Side-chain swaps in a minibinder against trigger factor

The target is the FKBP-type PPIase domain of Ehrlichia ruminantium trigger factor: GDKVVVDYQNRIKGKMLKGGDTKDLAVIVGRGLVLKDFEDQLIGMKIGESKSFPIQFPDNYGVAYLVGKSADVSVTVKNIFMMKAI

The starting binder has 76 residues: SLYRFFKKNVKDFSDEEFAFYIVFFGGAVTEEVRNGASKKERKEYKKMLKKYMKKYKKKDPGLYKILKRFYKELEQ

The two are predicted to dock like this:
């Protein structure tokens, strides 16, 4: 349940996503609020660290517009906050 | 804010871009709105969800189901 503040950029090969660059995005990891493949990449990252990775959508993915697609994601960790459970 | 990013850009998204961002952090947007948005912003977001549910019901039933889930979460 940690809160991670990131900058990110998203691209789908062949076309750049509109508004795919944002700063100081707050993400609560482990809550399933963001795509798992993205959430998993944040695990173990340190403040100031940057990562670039593809996100693949398999041929049997449940969202038709994404079936067989790949997105390139870049992320930079700006801060990490420990979140307490209630 | 994720909601502000989404609201600012959603009209310019292709179907593919919209689908991606819904899958990518639509849950986070919905949770942000449920927990912290004004009554006006919550109403605006619910209206937007309804619009896109209608748009995708036939075009992408999987995407429709995700949007419907988010809409129902805001009714709580």
């Amino acid at each position: 349940g940690d809160k991670v503040v990131v900058d990110y950029q998203n691209r789908i090969k062949g076309k750049m996503l509109k508004g795919g660059d944002t700063k100081d995005l707050a993400v609560i990891v482990g809550r399933g609020l963001v795509l798992k493949d993205f959430e998993d990449q944040l695990i173990g990252m340190k403040i100031g660290e940057s990562k670039s990775f593809p996100i693949q959508f398999p041929d049997n993915y449940g969202v038709a517009y994404l079936v067989g697609k790949s997105a390139d994601v870049s992320v930079t960790v700006k801060n990490i906050f420990m979140m307490k459970a209630i | 804010s994720l909601y502000r990013f989404f609201k600012k850009n959603v009209k310019d998204f292709s179907d593919e871009e919209f689908a991606f961002y819904i899958v990518f952090f639509g849950g986070a947007v919905t949770e942000e709105v449920r927990n912290g948005a004004s009554k006006k912003e919550r109403k605006e977001y619910k209206k937007m969800l309804k619009k896109y549910m209608k748009k995708y019901k036939k075009k992408d039933p999987g995407l429709y189901k995700i949007l419907k889930r988010f809409y129902k979460e805001l009714e709580q």

The binder's second helix lies across a largely hydrophobic site that includes target Tyr8, Leu17, Leu33, Leu35, Phe57 and Leu66, bordered by Lys18, Tyr65 and Lys69. All structures and outcomes here are computed predictions, untested by experiment. Each round makes swaps in the parent sequence, the best binder so far.

Round 1 tries F5K/S14T/F25V/G27K. Binder Phe5 rests on target Gly19 and Phe25 on target Tyr8, while Gly27 grazes target Leu33 and Ser14 has no lasting partner. The result is predicted to bind much more tightly and becomes the parent sequence. Lys5 gains a salt bridge to target Asp21, Lys27 lies against Leu33, and Val25 only brushes Tyr8. Added contacts or relieved crowding could be responsible.

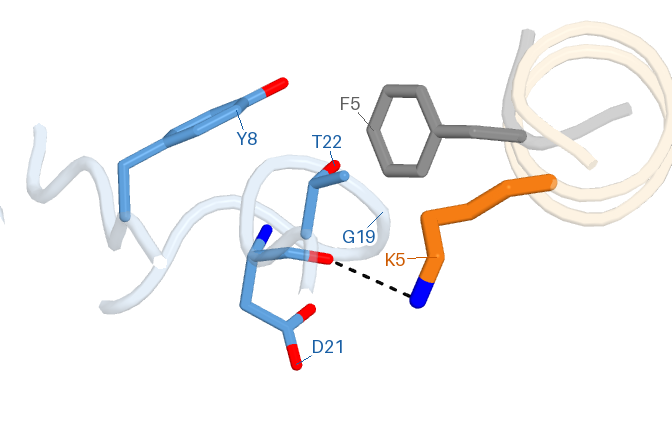
F5K near target Gly19 and Asp21, with the old side chain gray, the new one orange and target residues blue. Only one of the repeated predictions is pictured each time, with dashes for its possible hydrogen bonds; a bond that most other predictions lack is treated as absent in the text.

Round 2 makes V25Y/I66M, where Val25 skims target Tyr8 and Ile66 skims target Val63. The calculation strongly disfavors the pair. Tyr25 hydrogen-bonds to target Tyr8 and Asn10, but binder Phe24 loses contact with Asn10, so the added ring may disturb its neighbor.

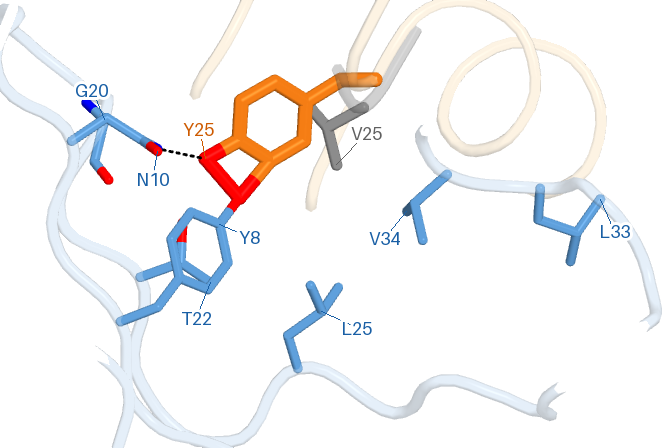
V25Y beside target Tyr8, Asn10 and Gly20.

In round 3, K5M/N35V replaces the lysine paired with target Asp21 and an asparagine outside the interface. Predicted binding is about the same, and the parent sequence stays. Met5 hardly reaches Asp21, suggesting that the salt bridge is dispensable.

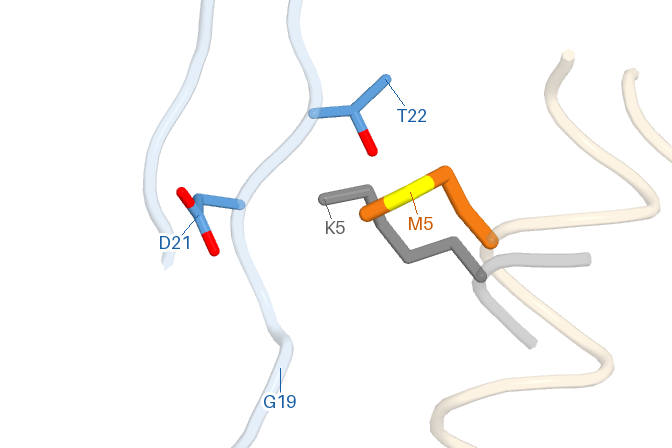
K5M near target Gly19, Asp21 and Thr22.

Round 4 tests F24N/V25W. Next to the lightly engaged Val25, binder Phe24 nestles among target Tyr8, Asn10, Leu35 and Phe38. This variant is predicted to bind far more weakly. Asn24 hydrogen-bonds to Tyr8 but loses Phe38 and a backbone hydrogen bond to Leu35, while Trp25 leans on target Tyr8 and Leu25. An underfilled pocket, bulk beside it, or both may be to blame.

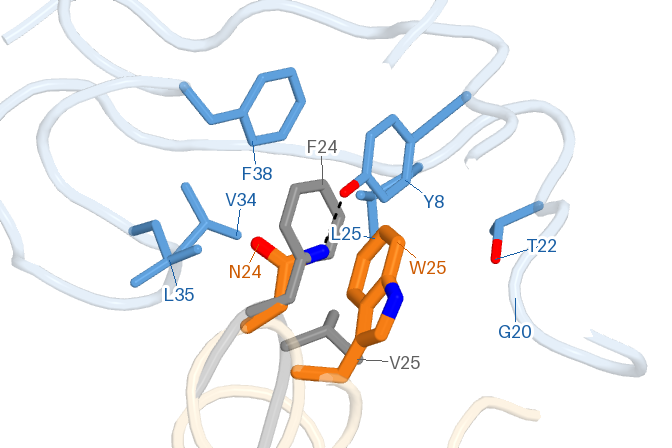
F24N/V25W among target Tyr8, Leu25, Leu35 and Phe38.

Round 5 brings D15E/K27F. Asp15 hydrogen-bonds to target Tyr65, and Lys27 touches target Leu33. Much worse binding is predicted. Both replacements keep those contacts, which leaves the drop largely unexplained, although the binder's first helix loses some contacts.

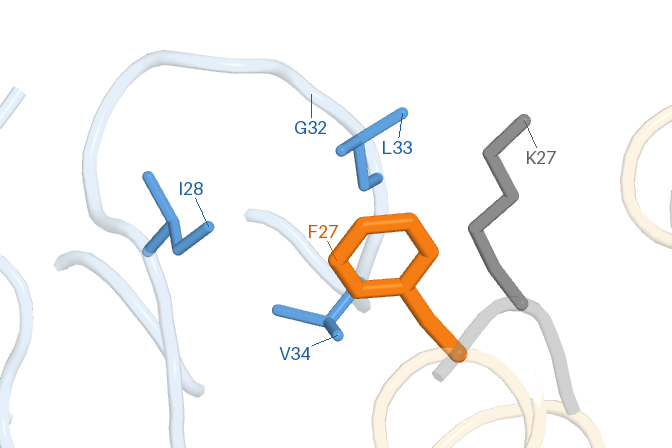
K27F beside target Leu33 and Val34.

Round 6, K5I/K27G, replaces the lysines that meet target Asp21 and Leu33. The calculation finds little difference, so neither swap is kept. Ile5 has no stable contact and Gly27 only a faint one, implying that neither lysine is essential to the gain in round 1.

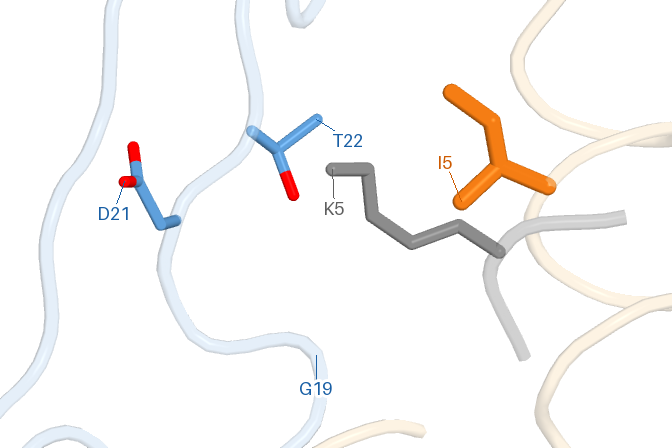
K5I near target Gly19, Asp21 and Thr22.

Round 7 combines F13Q/F20I/A28L/D60I. Phe13 touches target Leu17 and Lys18, and Ala28 meets target Leu33. Phe20 sits among target Asn10, Leu17, Phe57 and Ala71, while Asp60 hydrogen-bonds to the target backbone at Ala64 and Tyr65. The set is heavily disfavored by the calculation. Ile20 loses Asn10 and Ala71, and the nonpolar Ile60 cannot make those bonds. Either loss could matter.

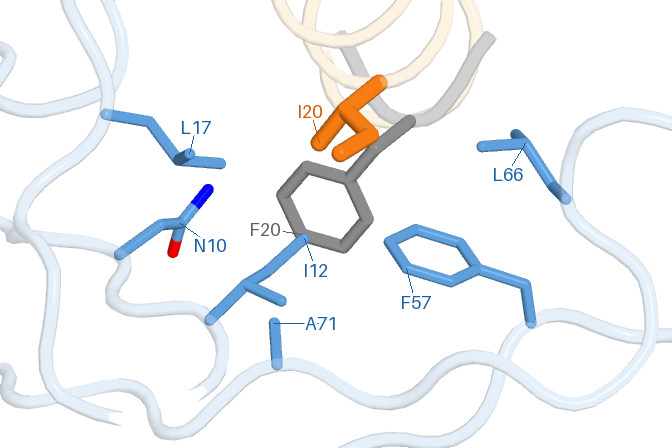
F20I among target Asn10, Leu17, Phe57 and Ala71.

Round 8 applies Y21A/V25I to residues that graze target Gly19 and Tyr8, respectively. Predicted binding hardly moves, and the parent sequence stands. Ala21 falls out of contact, while Ile25 settles against target Tyr8 and Leu25. A modestly larger aliphatic group seems to fit there.

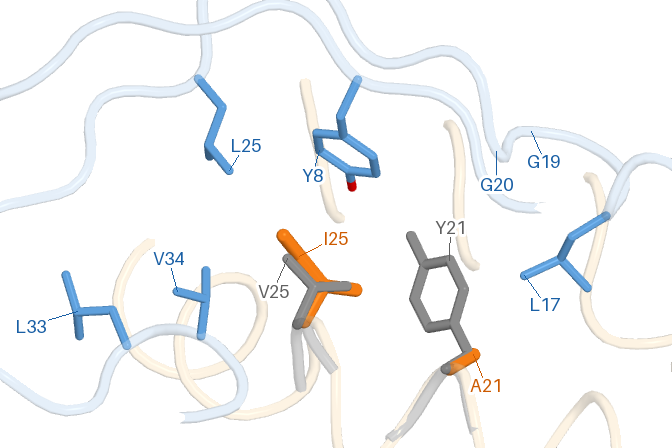
Y21A/V25I near target Tyr8, Gly19 and Leu25.

Round 9 introduces F13M/V29I. Phe13 lies against target Leu17 and Lys18, and Val29 has no regular partner. The variant is predicted to bind slightly better and becomes the parent sequence. Met13 retains Lys18, and binder Glu17 gains a hydrogen bond to that residue's backbone, perhaps reflecting a better local fit.

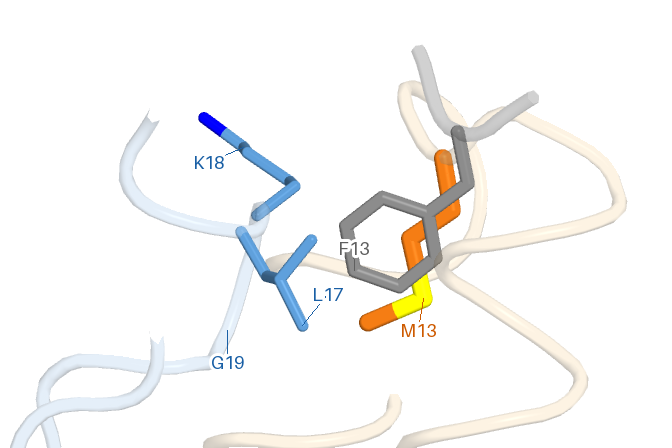
F13M beside target Leu17, Lys18 and Gly19.

Round 10 makes D15E/F20A/Y21F/K59S. Asp15 and Lys59 touch target Tyr65, Tyr21 touches target Gly19, and Phe20 occupies the pocket at target Phe57. The design is predicted to bind more weakly. Ala20 scarcely reaches the pocket and Glu15 loses the hydrogen bond to Tyr65. Lost hydrophobic burial is a plausible contributor.

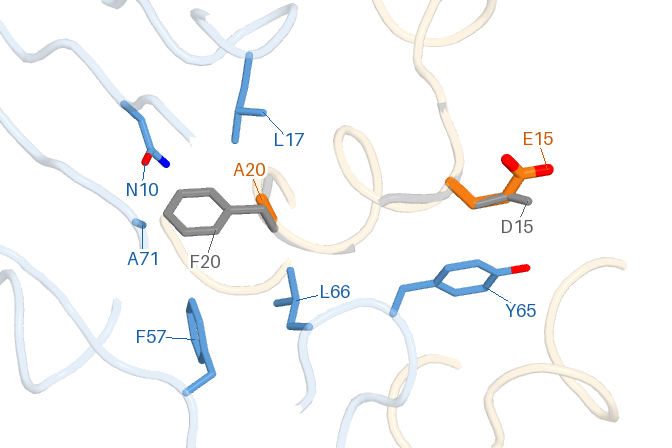
D15E/F20A near target Leu17, Phe57 and Tyr65.

In round 11, E17D/Y21D alters Glu17, which bonds to the backbone of target Lys18, and Tyr21, beside target Gly19. The prediction is essentially unchanged, and the swaps are dropped. Asp17 preserves the bond while binder Asp21 makes only glancing contact, so the ring appears unnecessary.

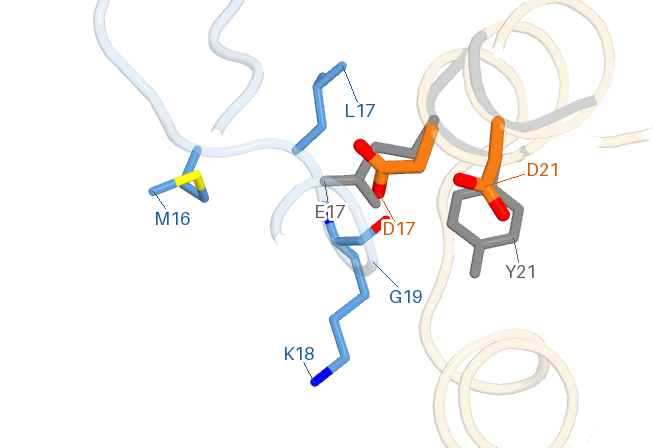
E17D/Y21D along target Leu17, Lys18 and Gly19.

Round 12 tests E16F/K27I. Glu16 forms a salt bridge with target Lys69, and Lys27 rests on target Leu33. The variant is predicted to bind about as well as the parent sequence, which remains. Phe16 spreads over target Ile12, Leu17, Leu66 and Lys69, possibly trading the charge pair for comparable hydrophobic contact.

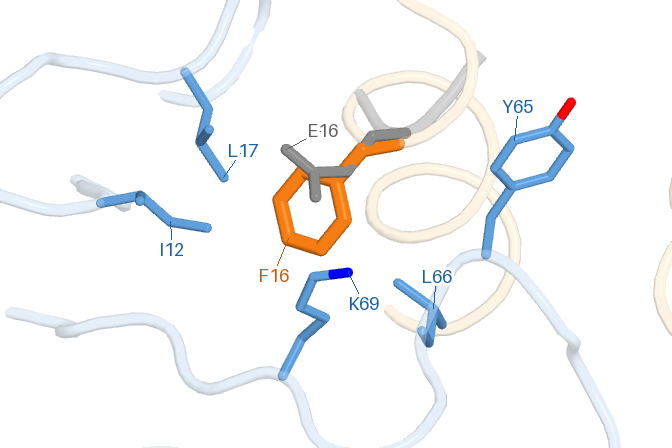
E16F among target Ile12, Leu17, Leu66 and Lys69.

Round 13 tries L2F/F24R/V25L/K27F. Leu2 touches target Leu25, Val25 brushes it, Lys27 meets target Leu33, and Phe24 fills the pocket at target Leu35 and Phe38. Predicted binding is far weaker. Arg24 leaves those pocket residues to hydrogen-bond with target Gly19 and Thr22. A charge probably suits the pocket poorly, though the other swaps may contribute.

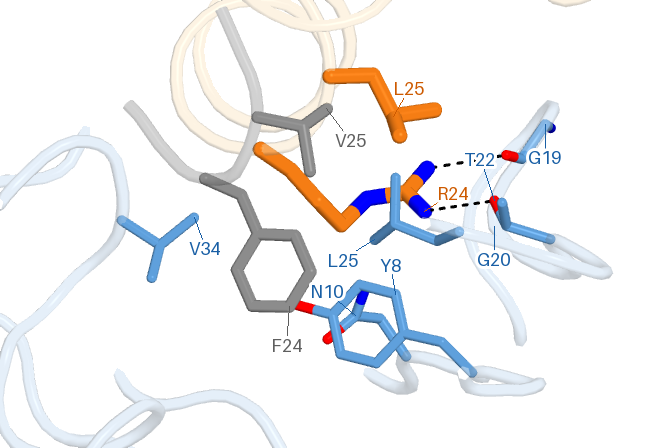
F24R/V25L near target Tyr8, Gly19, Thr22 and Leu25.

Round 14 combines K5N/N9W/F20T/D60L, whose original residues touch target Asp21, Gly19, Phe57 and Ala64, respectively, among others. The calculation disfavors it by a wide margin. Thr20 keeps only target Leu17 and Phe57, and Leu60 loses the hydrogen bonds to the target backbone. Both are likely costs, but they cannot be separated here.

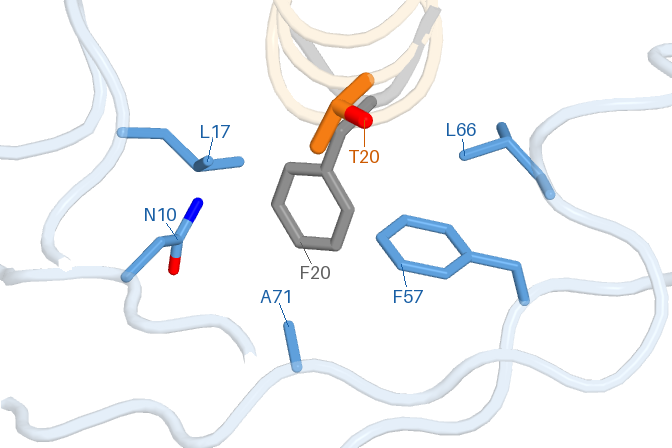
F20T among target Leu17, Phe57 and Leu66.

Round 15 makes F20T/G62S, changing the ring beside target Phe57 and a glycine that skims target Gly62 and Val63. The pair is predicted to bind much worse. Ser62 adds a hydrogen bond to the target backbone, but Thr20 holds only target Leu17. The vacated pocket is the likelier cause.

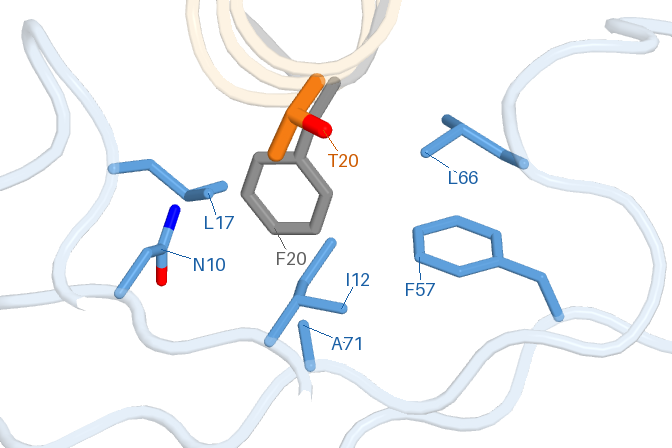
F20T near target Asn10, Leu17, Phe57 and Ala71.

Round 16 applies Y52K/K65R in the binder's third and fourth helices, where neither residue steadily touches the target. Slightly favored by the calculation, this becomes the parent sequence. The new residues also stay off the target, so contacts do not explain the gain.

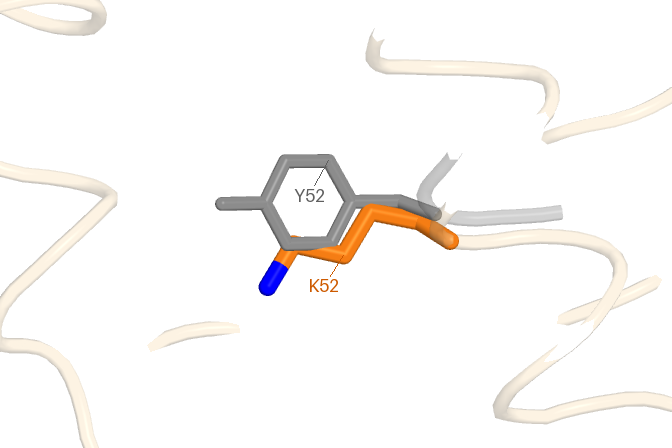
Y52K, with no target residue near enough to draw.

Round 17 tests M13F/K27D, where Met13 touches target Lys18 and Lys27 touches target Leu33. The variant is predicted to bind much more weakly, even though Asp27 gains a salt bridge to target Arg31. Since Phe13 is tolerated in earlier parent sequences, suspicion falls on placing a carboxylate against the hydrophobic target Leu33 and Val34.

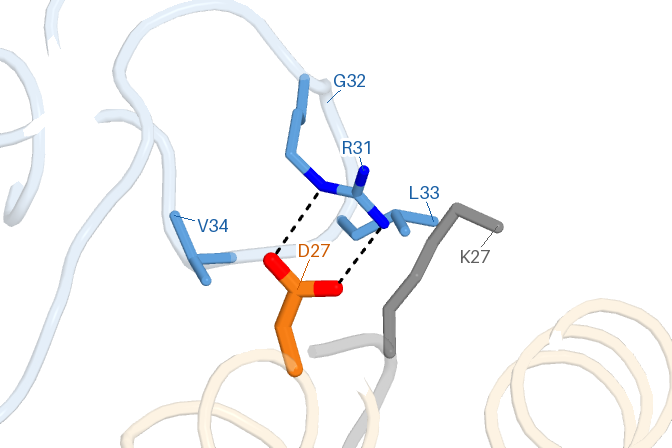
K27D beside target Arg31, Leu33 and Val34.

Round 18 brings N9R/D12W/A28R/D60I. Asn9 and Asp12 touch target Lys18, Ala28 meets target Leu33, and Asp60 bonds to target Ala64 and Tyr65. The calculation strongly disfavors the set. Arg9 and Arg28 find new hydrogen bonds, but Ile60 makes none and binder Asp15 loses its bond to Tyr65. That pattern accompanies every Asp60 replacement, suggesting that the aspartate organizes this edge.

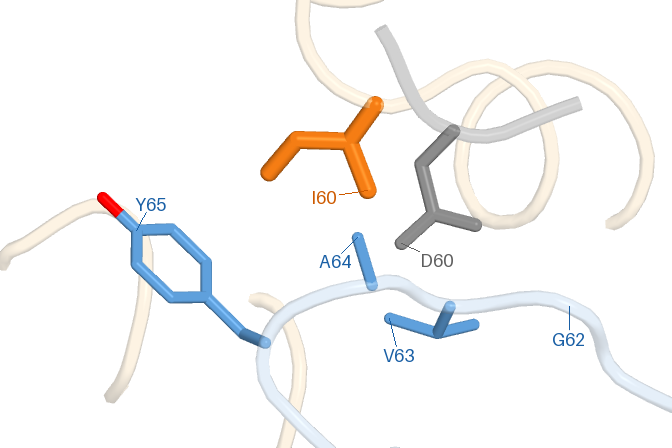
D60I beside target Val63, Ala64 and Tyr65.

The best design carries F5K/F13M/S14T/F25V/G27K/V29I/Y52K/K65R, from rounds 1, 9 and 16, and is predicted to bind far more tightly than the start: SLYRKFKKNVKDMTDEEFAFYIVFVGKAITEEVRNGASKKERKEYKKMLKKKMKKYKKKDPGLYRILKRFYKELEQ

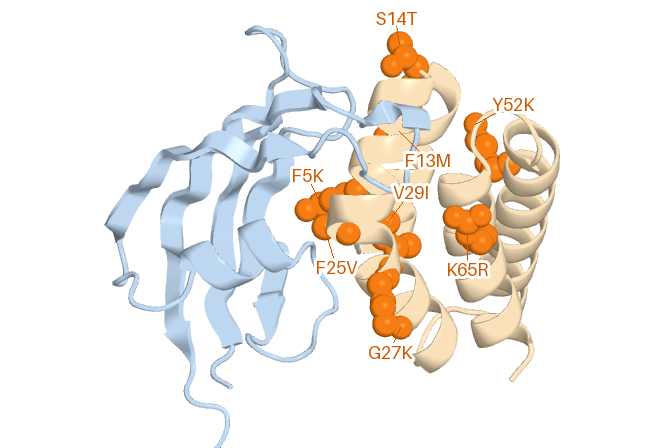
The final complex, with the target pale blue, the binder pale orange and changed side chains as orange spheres.

The predictions favor a binder that seats two aromatic rings in the target: Phe20 against target Leu17, Phe57 and Ala71, and Phe24 against target Tyr8, Leu35 and Phe38. They also favor Asp60, whose carboxylate accepts hydrogen bonds from the target backbone at Ala64 and Tyr65. Every design with a smaller residue at 20, a polar or charged one at 24, or a hydrophobic one at 60 is disfavored, although each carries other swaps too.

Around these anchors, the calculation prefers valine or isoleucine to a large ring at binder position 25. Position 27 accepts lysine, glycine or isoleucine, while phenylalanine and aspartate there appear only in disfavored designs. Binder positions 5, 16, 17 and 21 look more forgiving. Extra hydrogen bonds or salt bridges at the rim are not predicted to make up for a disturbed anchor.